# Antibody variants against a DUF4325 domain

The target is a DUF4325 domain-containing protein from Pasteurellaceae.

Target sequence: MTILYVKDFSTTPGARYRHLGKASGEEFRDDVLVPEFEKNKNLIVNLDGVRGYGSSFLDEAFAGLVRLNKFSEDEIKTLVSNIQSTNQSWITELTGYVNDALSAEGSEGK

Starting antibody Fv, numbered sequentially along each chain: VH: QVQLQQPGAELVQPGTSVRLSCKASGYTFEDANLHWVKQRPGQGLEWIGEIFIILDFLNYNEKFKTKATLTVDKSSSTAYMQLSSLTSEDSAVYYCTRTTRNTPASVYWGQGTLVTVSA VL: DIQMTQSPASLSASVGETVTITCRASGNIGKFLAWYQQKQGKSPQLLVYNADNLADGVPSRFSGSESGTQYSLKINSLQPEDFGSYYCQHSLNPMFTFGSGTKLELK

Predicted structure:
């Protein structure tokens, strides 16, 4: 029902952390994604309308939710299953990062 | 090349269960989502559900939540759908299908399994 | 839940004619709509994804478009191989709802 558009946060998503620049994955996660996800566990995130995503942004924004230890595994899987984009490769990439973070063994190489 | 292999037909009795298989080849099984679709004779397509294989996550059409159970065997690259408490309404062709990395739509389809529930 | 209203349910046309099939979504689905063709006795095949992108190998006489919540599949200059059934599908999670279908028959 509620759709969170990353383009409304920034059309040029940035690096991983706040101290590295504007519109970081950390900033998006903490200031936008977490508050909206706390309000609605069926939140839909739409990735379209931005210039592009770096891997560090996607990892910190979405796999960073796992590393916060704030949400259950099922809640995070539901969120990822609700992500929308006309560019499936962004969804495939971030899903891999989320899966790696969910692994208790801390898989390397992702 | 991507293939989704399904058995051609299953003849079953009302009130029983059946497990349909979909064996995938030609790609890394975990890298794509797999969907199941129902089509009664002469009728349209109904989406049953999907398995998000890499996350081990299932998403069902509410209509089918108590009828269908989706599972996978990653070691054999095979998806399964069990249909329970069979009635004549379950007589249909059942397709498995998948998306690709760059196309958020069902690009690859199995040939379908015709399930016939006979009185 | 977003429903798809597909029309017409059936359509008779001659080779060489241009036809349009429509789907209307009950809510905003953006570009998350696909079109499929199903010939008698065969599996469905993808024609269009993301509302207006032709799938690989699909002839250019097929085109998809959208206006608001209305989505159209246009087939210019029908060929004999184009007769069969057509389905739209939205892919807006958590549902992947198909339209009811359109049977395109030779007049």
């Amino acid at each position: 029902m509620t759709i969170l558009y990353v383009k409304d946060f920034s059309t040029t998503p940035g690096a991983r952390y706040r101290h590295l620049g504007k519109a970081s994955g950390e900033e998006f996660r903490d200031d936008v994604l977490v508050p909206e996800f706390e309000k609605n566990k069926n939140l839909i995130v739409n990735l379209d309308g931005v210039r592009g995503y770096g891997s560090s942004f996607l990892d910190e924004a979405f796999a960073g939710l796992v590393r916060l230890n704030k949400f259950s595994e099922d809640e995070i899987k539901t969120l990822v299953s609700n992500i929308q984009s006309t560019n499936q490769s962004w969804i495939t990439e971030l899903t891999g990062y989320v899966n790696d973070a969910l692994s208790a063994e801390g898989s390397e190489g992702k | 090349q991507v293939q989704l292999q399904q058995p051609g037909a299953e003849l079953v009795q009302p009130g029983t269960s059946v497990r349909l298989s979909c064996k995938a080849s030609g790609y890394t099984f975990e890298d794509a989502n797999l969907h199941w679709v129902k089509q009664r004779p002469g009728q349209g397509l109904e989406w049953i559900g999907e398995i998000f294989i890499i996350l081990d996550f299932l998403n069902y059409n509410e209509k089918f939540k108590t009828k269908a159970t989706l599972t996978v065997d990653k070691s054999s690259s095979t998806a399964y759908m069990q249909l329970s408490s069979l009635t004549s309404e379950d007589s249909a062709v059942y397709y498995c299908t998948r998306t690709t990395r760059n196309t958020p739509a069902s690009v690859y389809w199995g040939q379908g399994t015709l399930v016939t529930v006979s009185a | 839940d977003i429903q798809m209203t597909q029309s017409p349910a059936s359509l008779s046309a001659s080779v060489g004619e241009t036809v349009t099939i429509t789907c209307r979504a009950s809510g905003n689905i953006g570009k998350f709509l696909a079109w499929y063709q199903q010939k008698q006795g065969k599996s469905p095949q993808l024609l269009v994804y993301n509302a207006d992108n032709l799938a690989d190998g699909v002839p250019s006489r097929f085109s998809g478009s959208e206006s608001g919540t209305q989505y159209s599949l246009k087939i210019n200059s029908l060929q004999p191989e184009d007769f069969g059934s057509y389905y739209c599908q939205h892919s807006l999670n958590p549902m992947f709802t198909f339209g009811s279908g359109t049977k395109l028959e030779l007049k």

All structures and binding outcomes here are computed predictions, not measurements.

## Variant 1

Q: What does heavy Arg101→Asp, in CDR-H3, do to the starting design?

A: Predicted binding is about the same. Arg101 forms a backbone-to-backbone hydrogen bond with target Ser89. Asp keeps it and adds another with target Gln88, while light Asn50 loses its bond to the backbone of target Thr86. Main-chain bonding may explain why a charge reversal matters so little. The starting design remains the template, the best design so far.

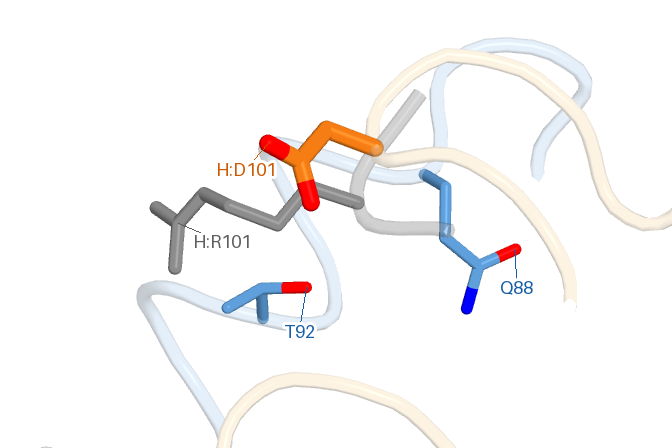
Heavy Arg101→Asp near target Gln88 and Thr92, with the old side chain gray, the new one orange and target residues blue. Dashes in these pictures mark polar contacts in a single prediction; the text goes by what most predictions agree on, which may be fewer bonds.

## Variant 2

Q: What happens when heavy Phe57→Asp, in CDR-H2, is combined with heavy Arg101→Ser?

A: The modelled interface deteriorates sharply, and no reliable pose emerges. In the template, Phe57 lies against target Lys77, Thr78 and Ser81 on a helix. A short, charged Asp would cover that surface poorly. Since position 101 tolerates Asp, suspicion falls on the lost ring, but the two substitutions are not separated. Neither is kept.

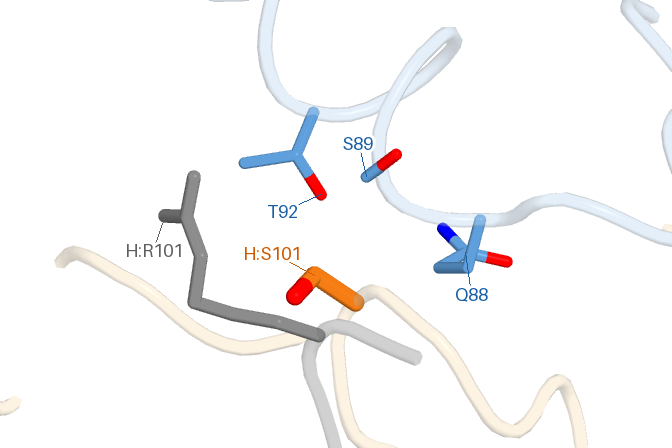
Heavy Arg101→Ser, overlaid on the template pose, near target Gln88, Ser89 and Thr92.

## Variant 3

Q: How does heavy Pro104→Lys, in CDR-H3, fare?

A: It comes out far behind in the prediction. Pro104 only grazes target Ser85, Thr86 and Gln88, and the variant cannot be placed with confidence. Such light contacts do not explain the drop, though proline's rigid ring may help shape the loop for this pose. The template stays.

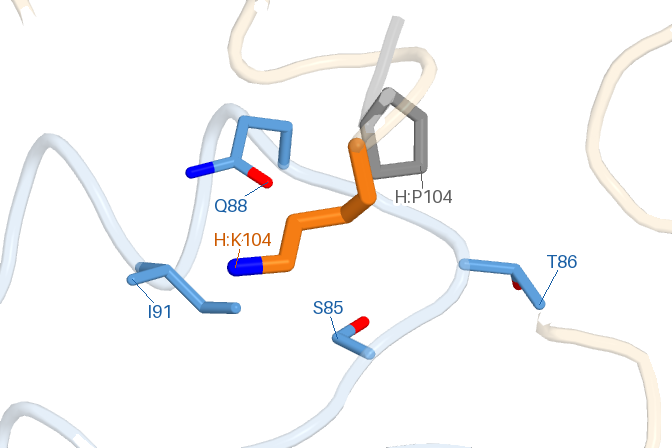
Heavy Pro104→Lys, overlaid on the template pose, near target Ser85, Thr86, Gln88 and Ile91.

## Variant 4

Q: What is the effect of heavy Ile54→His, in CDR-H2?

A: It is predicted to weaken binding greatly. Ile54 rests against target Asn99 on a helix, whereas the His variant has no dependable pose. A rigid, polar ring may be hard to accommodate so close to that helix. The substitution is dropped.

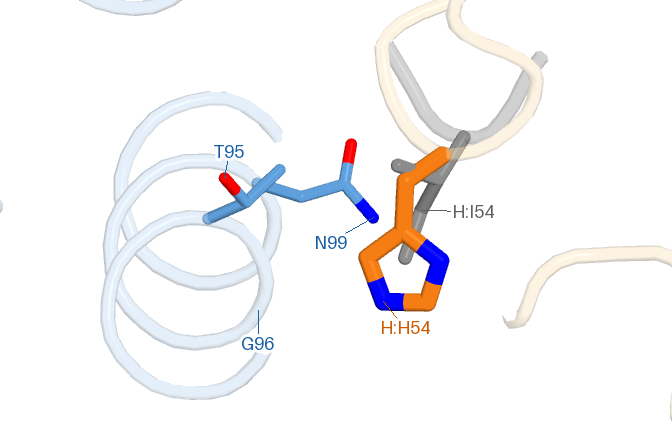
Heavy Ile54→His near target Thr95, Gly96 and Asn99.

## Variant 5

Q: What follows from heavy Phe52→Tyr with heavy Leu55→Asn, both in CDR-H2?

A: Predicted binding is much weaker, and the pose becomes uncertain. In the template, Phe52 contacts target Val80, Ser81 and Thr95. Leu55 contacts target Lys77, Val80, Thr95 and Asn99, with a backbone hydrogen bond to Lys77. Both substitutions add polarity where the antibody spans two helices, probably disturbing nonpolar packing. Either could be responsible, and neither is kept.

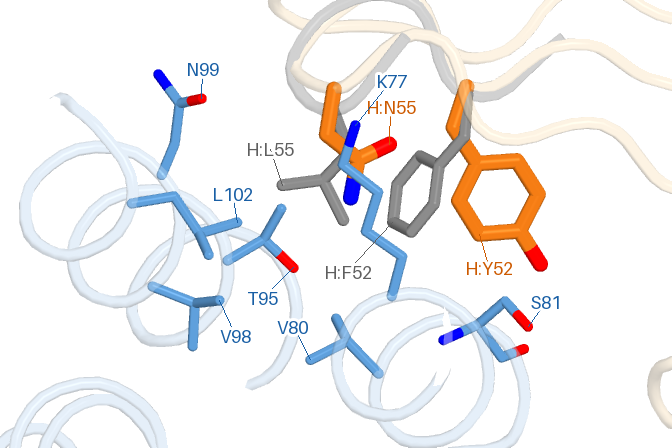
Heavy Leu55→Asn and Phe52→Tyr, overlaid on the template pose, near target Lys77, Val80, Ser81, Thr95 and Asn99.

## Variant 6

Q: What does heavy Leu55→Asp do alone?

A: The modelled interface deteriorates severely, leaving no trustworthy pose. Asp might seem a natural partner for target Lys77, but Leu55 also covers target Val80 and Thr95. Burying a carboxylate there would strip it of water, probably at more cost than a salt bridge could repay. Leu55 stays.

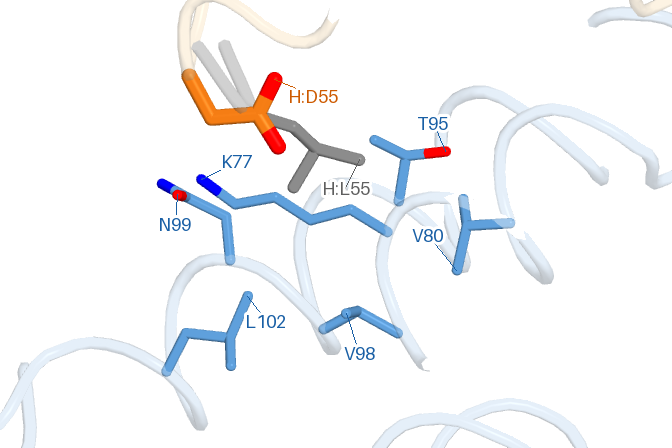
Heavy Leu55→Asp, overlaid on the template pose, near target Lys77, Val80, Thr95 and Asn99.

## Variant 7

Q: How does heavy Asp56→Gln, in CDR-H2, fare alongside light Phe32→Ser, in CDR-L1?

A: The pair is predicted to diminish binding greatly, with no reliable placement. Asp56 only brushes target Lys77, while Phe32 lies across the target loop of Gln84, Ser85 and Thr86. Losing the ring's broad surface is a plausible cause, but so is losing a negative charge near Lys77. The template is unchanged.

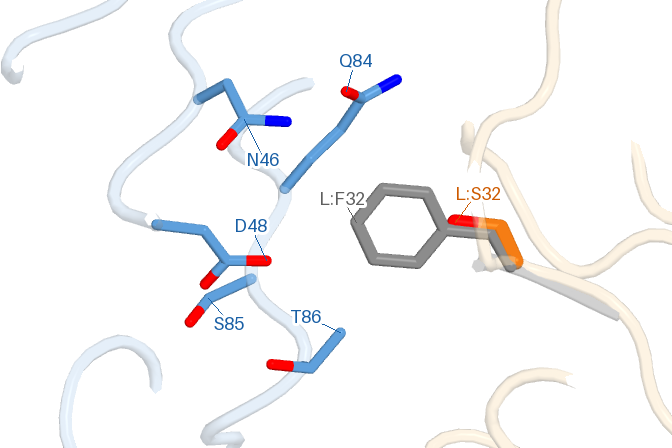
Light Phe32→Ser, overlaid on the template pose, near target Gln84, Ser85 and Thr86.

## Variant 8

Q: What if heavy Thr100→His accompanies heavy Arg101→Asp in CDR-H3?

A: The variant comes out about level in the prediction. His100, like Thr100, makes only glancing contact with target Gln88. Asp101 retains the backbone bond to target Ser89, and light Asn50 again loses its bond to target Thr86. Neither side chain appears to contribute much in this pose, and the template stays.

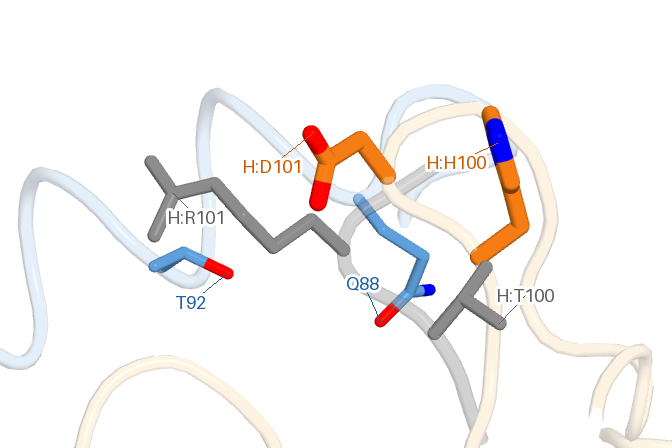
Heavy Arg101→Asp and Thr100→His near target Gln88 and Thr92.

## Variant 9

Q: What comes of heavy Thr103→Pro, in CDR-H3?

A: Predicted binding is weaker, and the pose is uncertain. Thr103 scarcely meets target Gln88, so lost contact explains little. Proline removes a backbone NH and restricts rotation, which may distort the loop. It is not carried forward.

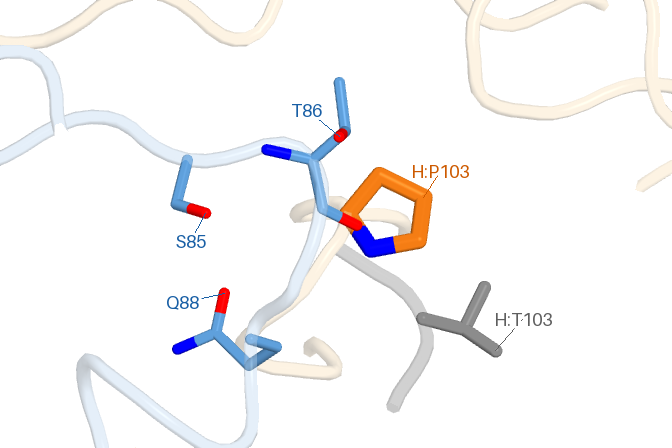
Heavy Thr103→Pro, overlaid on the template pose, near target Ser85, Thr86 and Gln88.

## Variant 10

Q: What happens when heavy Pro104→Lys is paired with light Asn93→Pro, in CDR-L3?

A: The modelled interface improves, and the pose shifts. Lys104 trades proline's marginal contacts for a hydrogen bond to the backbone of target Ser81. Light Pro93 gives up Asn93's bond to that same backbone, keeps contact with target Asn82 and gains nonpolar target Ile44.

Elsewhere, heavy Asp31 and Asn33 gain hydrogen bonds to target Thr92 and Ser81, respectively. Heavy Ile54 moves from target Asn99 to Thr95, and light Phe32 leaves target Ser85 and Thr86.

Lys104 alone comes out far behind in variant 3, so its effect depends on context. Pro93 may free the Ser81 backbone for it, but Pro93 is not tested alone. The pair forms the new template.

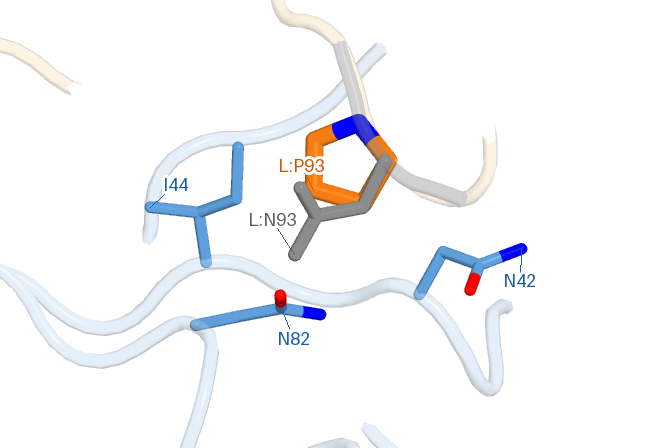
Light Asn93→Pro, with the old binder overlaid on the new pose, near target Asn42, Ile44 and Asn82.

## Variant 11

Q: How does the new template respond to heavy Phe57→Glu?

A: It falls far behind in the prediction, with no dependable pose. Phe57 still covers target Lys77, Thr78 and Ser81 in the template. Both acids tried here accompany large losses, suggesting that packing against the helix matters more than matching the lysine's charge. Phe57 is retained.

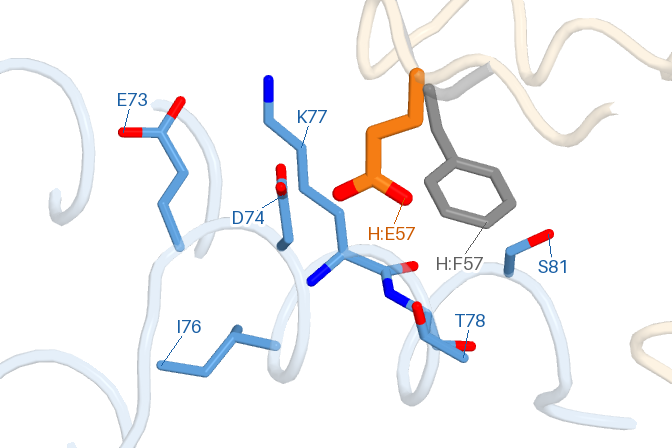
Heavy Phe57→Glu, overlaid on the template pose, near target Asp74, Lys77, Thr78 and Ser81.

## Variant 12

Q: What is the result of heavy Phe52→Ala?

A: It is predicted to weaken binding. The ring's contacts with target Val80, Ser81 and Thr95 shrink to a faint touch on Ser81. Heavy Asn33 and Arg101 lose hydrogen bonds to Ser81, and heavy Leu55 trades target Asn99 for Ser81. Heavy Ile54 gains a backbone bond to Asn99 and light Pro93 reaches target Asn42, but these apparently cannot offset the gap left by the ring. The template stands.

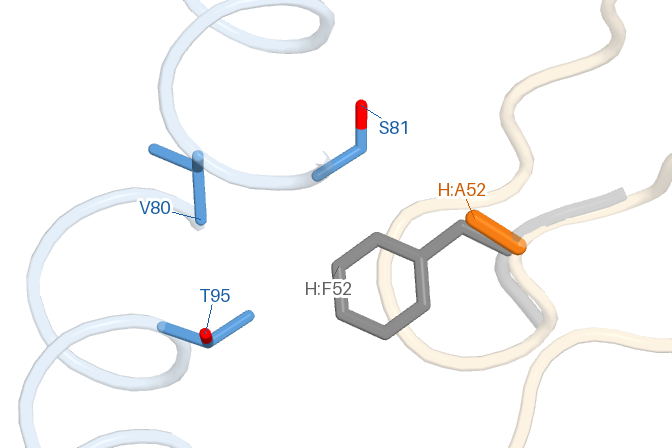
Heavy Phe52→Ala near target Val80, Ser81 and Thr95.

## Variant 13

Q: What does heavy Ile54→Leu do?

A: Predicted binding is stronger. Leu keeps the contact with target Thr95 and adds a backbone hydrogen bond to target Asn99. Light Phe32 gains target Thr2, while heavy Leu55 loses contact with Asn99. Leu branches farther from the main chain than Ile, which may let the backbone settle against the helix. This becomes the template.

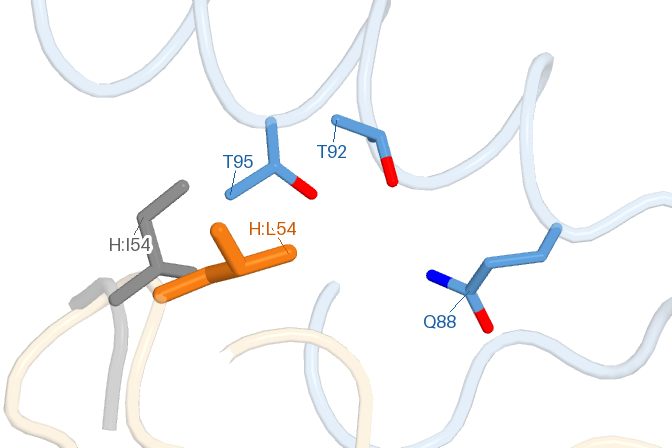
Heavy Ile54→Leu near target Gln88, Thr92 and Thr95.

## Variant 14

Q: How does light Phe32→Tyr compare with the template?

A: The modelled interface deteriorates. Phe32 now lies against target Thr2, Ile3 and Ile44. Tyr keeps Ile44 and gains packing and a hydrogen bond with target Gln84, but loses Thr2 and Ile3. The hydroxyl may draw the ring away from a largely nonpolar patch, costing more than the bond returns. Phe32 stays.

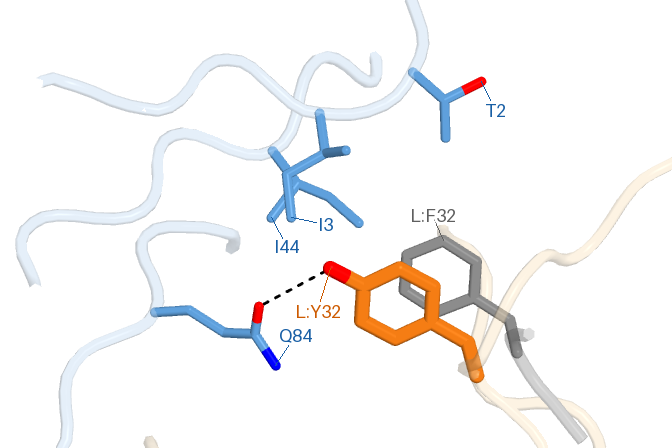
Light Phe32→Tyr near target Thr2, Ile3, Ile44 and Gln84.

## Variant 15

Q: What follows from heavy Leu54→Gly?

A: It is predicted to boost binding. Gly gives up the packing on target Thr95 but keeps the backbone bond to target Asn99. Heavy Leu55 now reaches target Val98 and Asn99, and heavy Arg101 gains packing on target Ser81, while light Phe32 loses target Thr2. A smaller, more flexible residue probably lets its neighbor sit closer to the helix. Gly54 is carried forward.

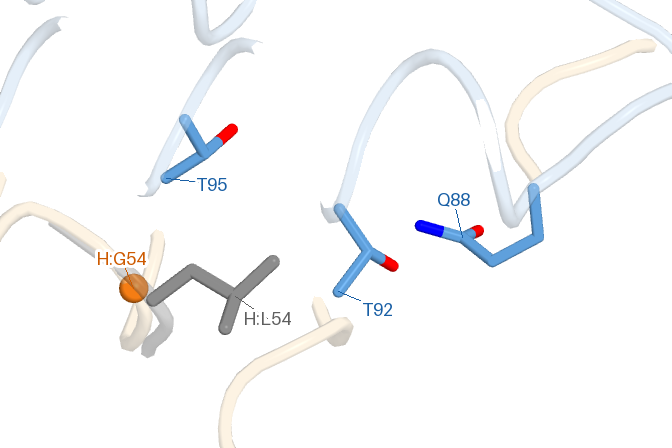
Heavy Leu54→Gly near target Gln88, Thr92 and Thr95.

## The resulting design

Variant 15 is the best overall, carrying heavy Ile54→Gly, heavy Pro104→Lys and light Asn93→Pro. Its modelled interface is confident, and it comes out far ahead of the start in the prediction.

Final sequence: VH: QVQLQQPGAELVQPGTSVRLSCKASGYTFEDANLHWVKQRPGQGLEWIGEIFIGLDFLNYNEKFKTKATLTVDKSSSTAYMQLSSLTSEDSAVYYCTRTTRNTKASVYWGQGTLVTVSA VL: DIQMTQSPASLSASVGETVTITCRASGNIGKFLAWYQQKQGKSPQLLVYNADNLADGVPSRFSGSESGTQYSLKINSLQPEDFGSYYCQHSLPPMFTFGSGTKLELK

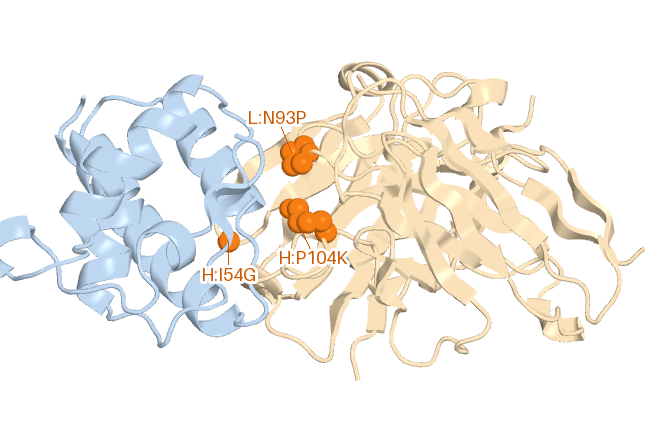
The final complex, with the target pale blue, the binder pale orange and side chains that differ from the start as orange spheres.

## What this target wants

The predictions favor nonpolar CDR-H2 side chains across the target's helices: heavy Phe52 on Val80, Ser81 and Thr95, Leu55 between Lys77 and Val98, and Phe57 on Lys77, Thr78 and Ser81. Heavy position 54 does best as Gly, bonding to target Asn99 through its backbone.

Polar contacts center on target Ser81, which accepts or shares hydrogen bonds with heavy Asn33, Arg101 and Lys104. Arg101 also bonds to the backbones of target Val80, Ile83 and Ser85, so its early tolerance of Asp may not hold in this pose. Heavy Asn102 bonds to target Ser85, and heavy Asp31 to target Thr92. On the light chain, nonpolar rings are favored: Phe32 on target Ile3 and Ile44, and Pro93 on target Ile44 and Asn82.

The predictions argue against acids at heavy 55 or 57, Ala at heavy 52 and Tyr at light 32. In the starting design they also disfavor His at heavy 54, Pro at heavy 103, and heavy Lys104 without light Pro93.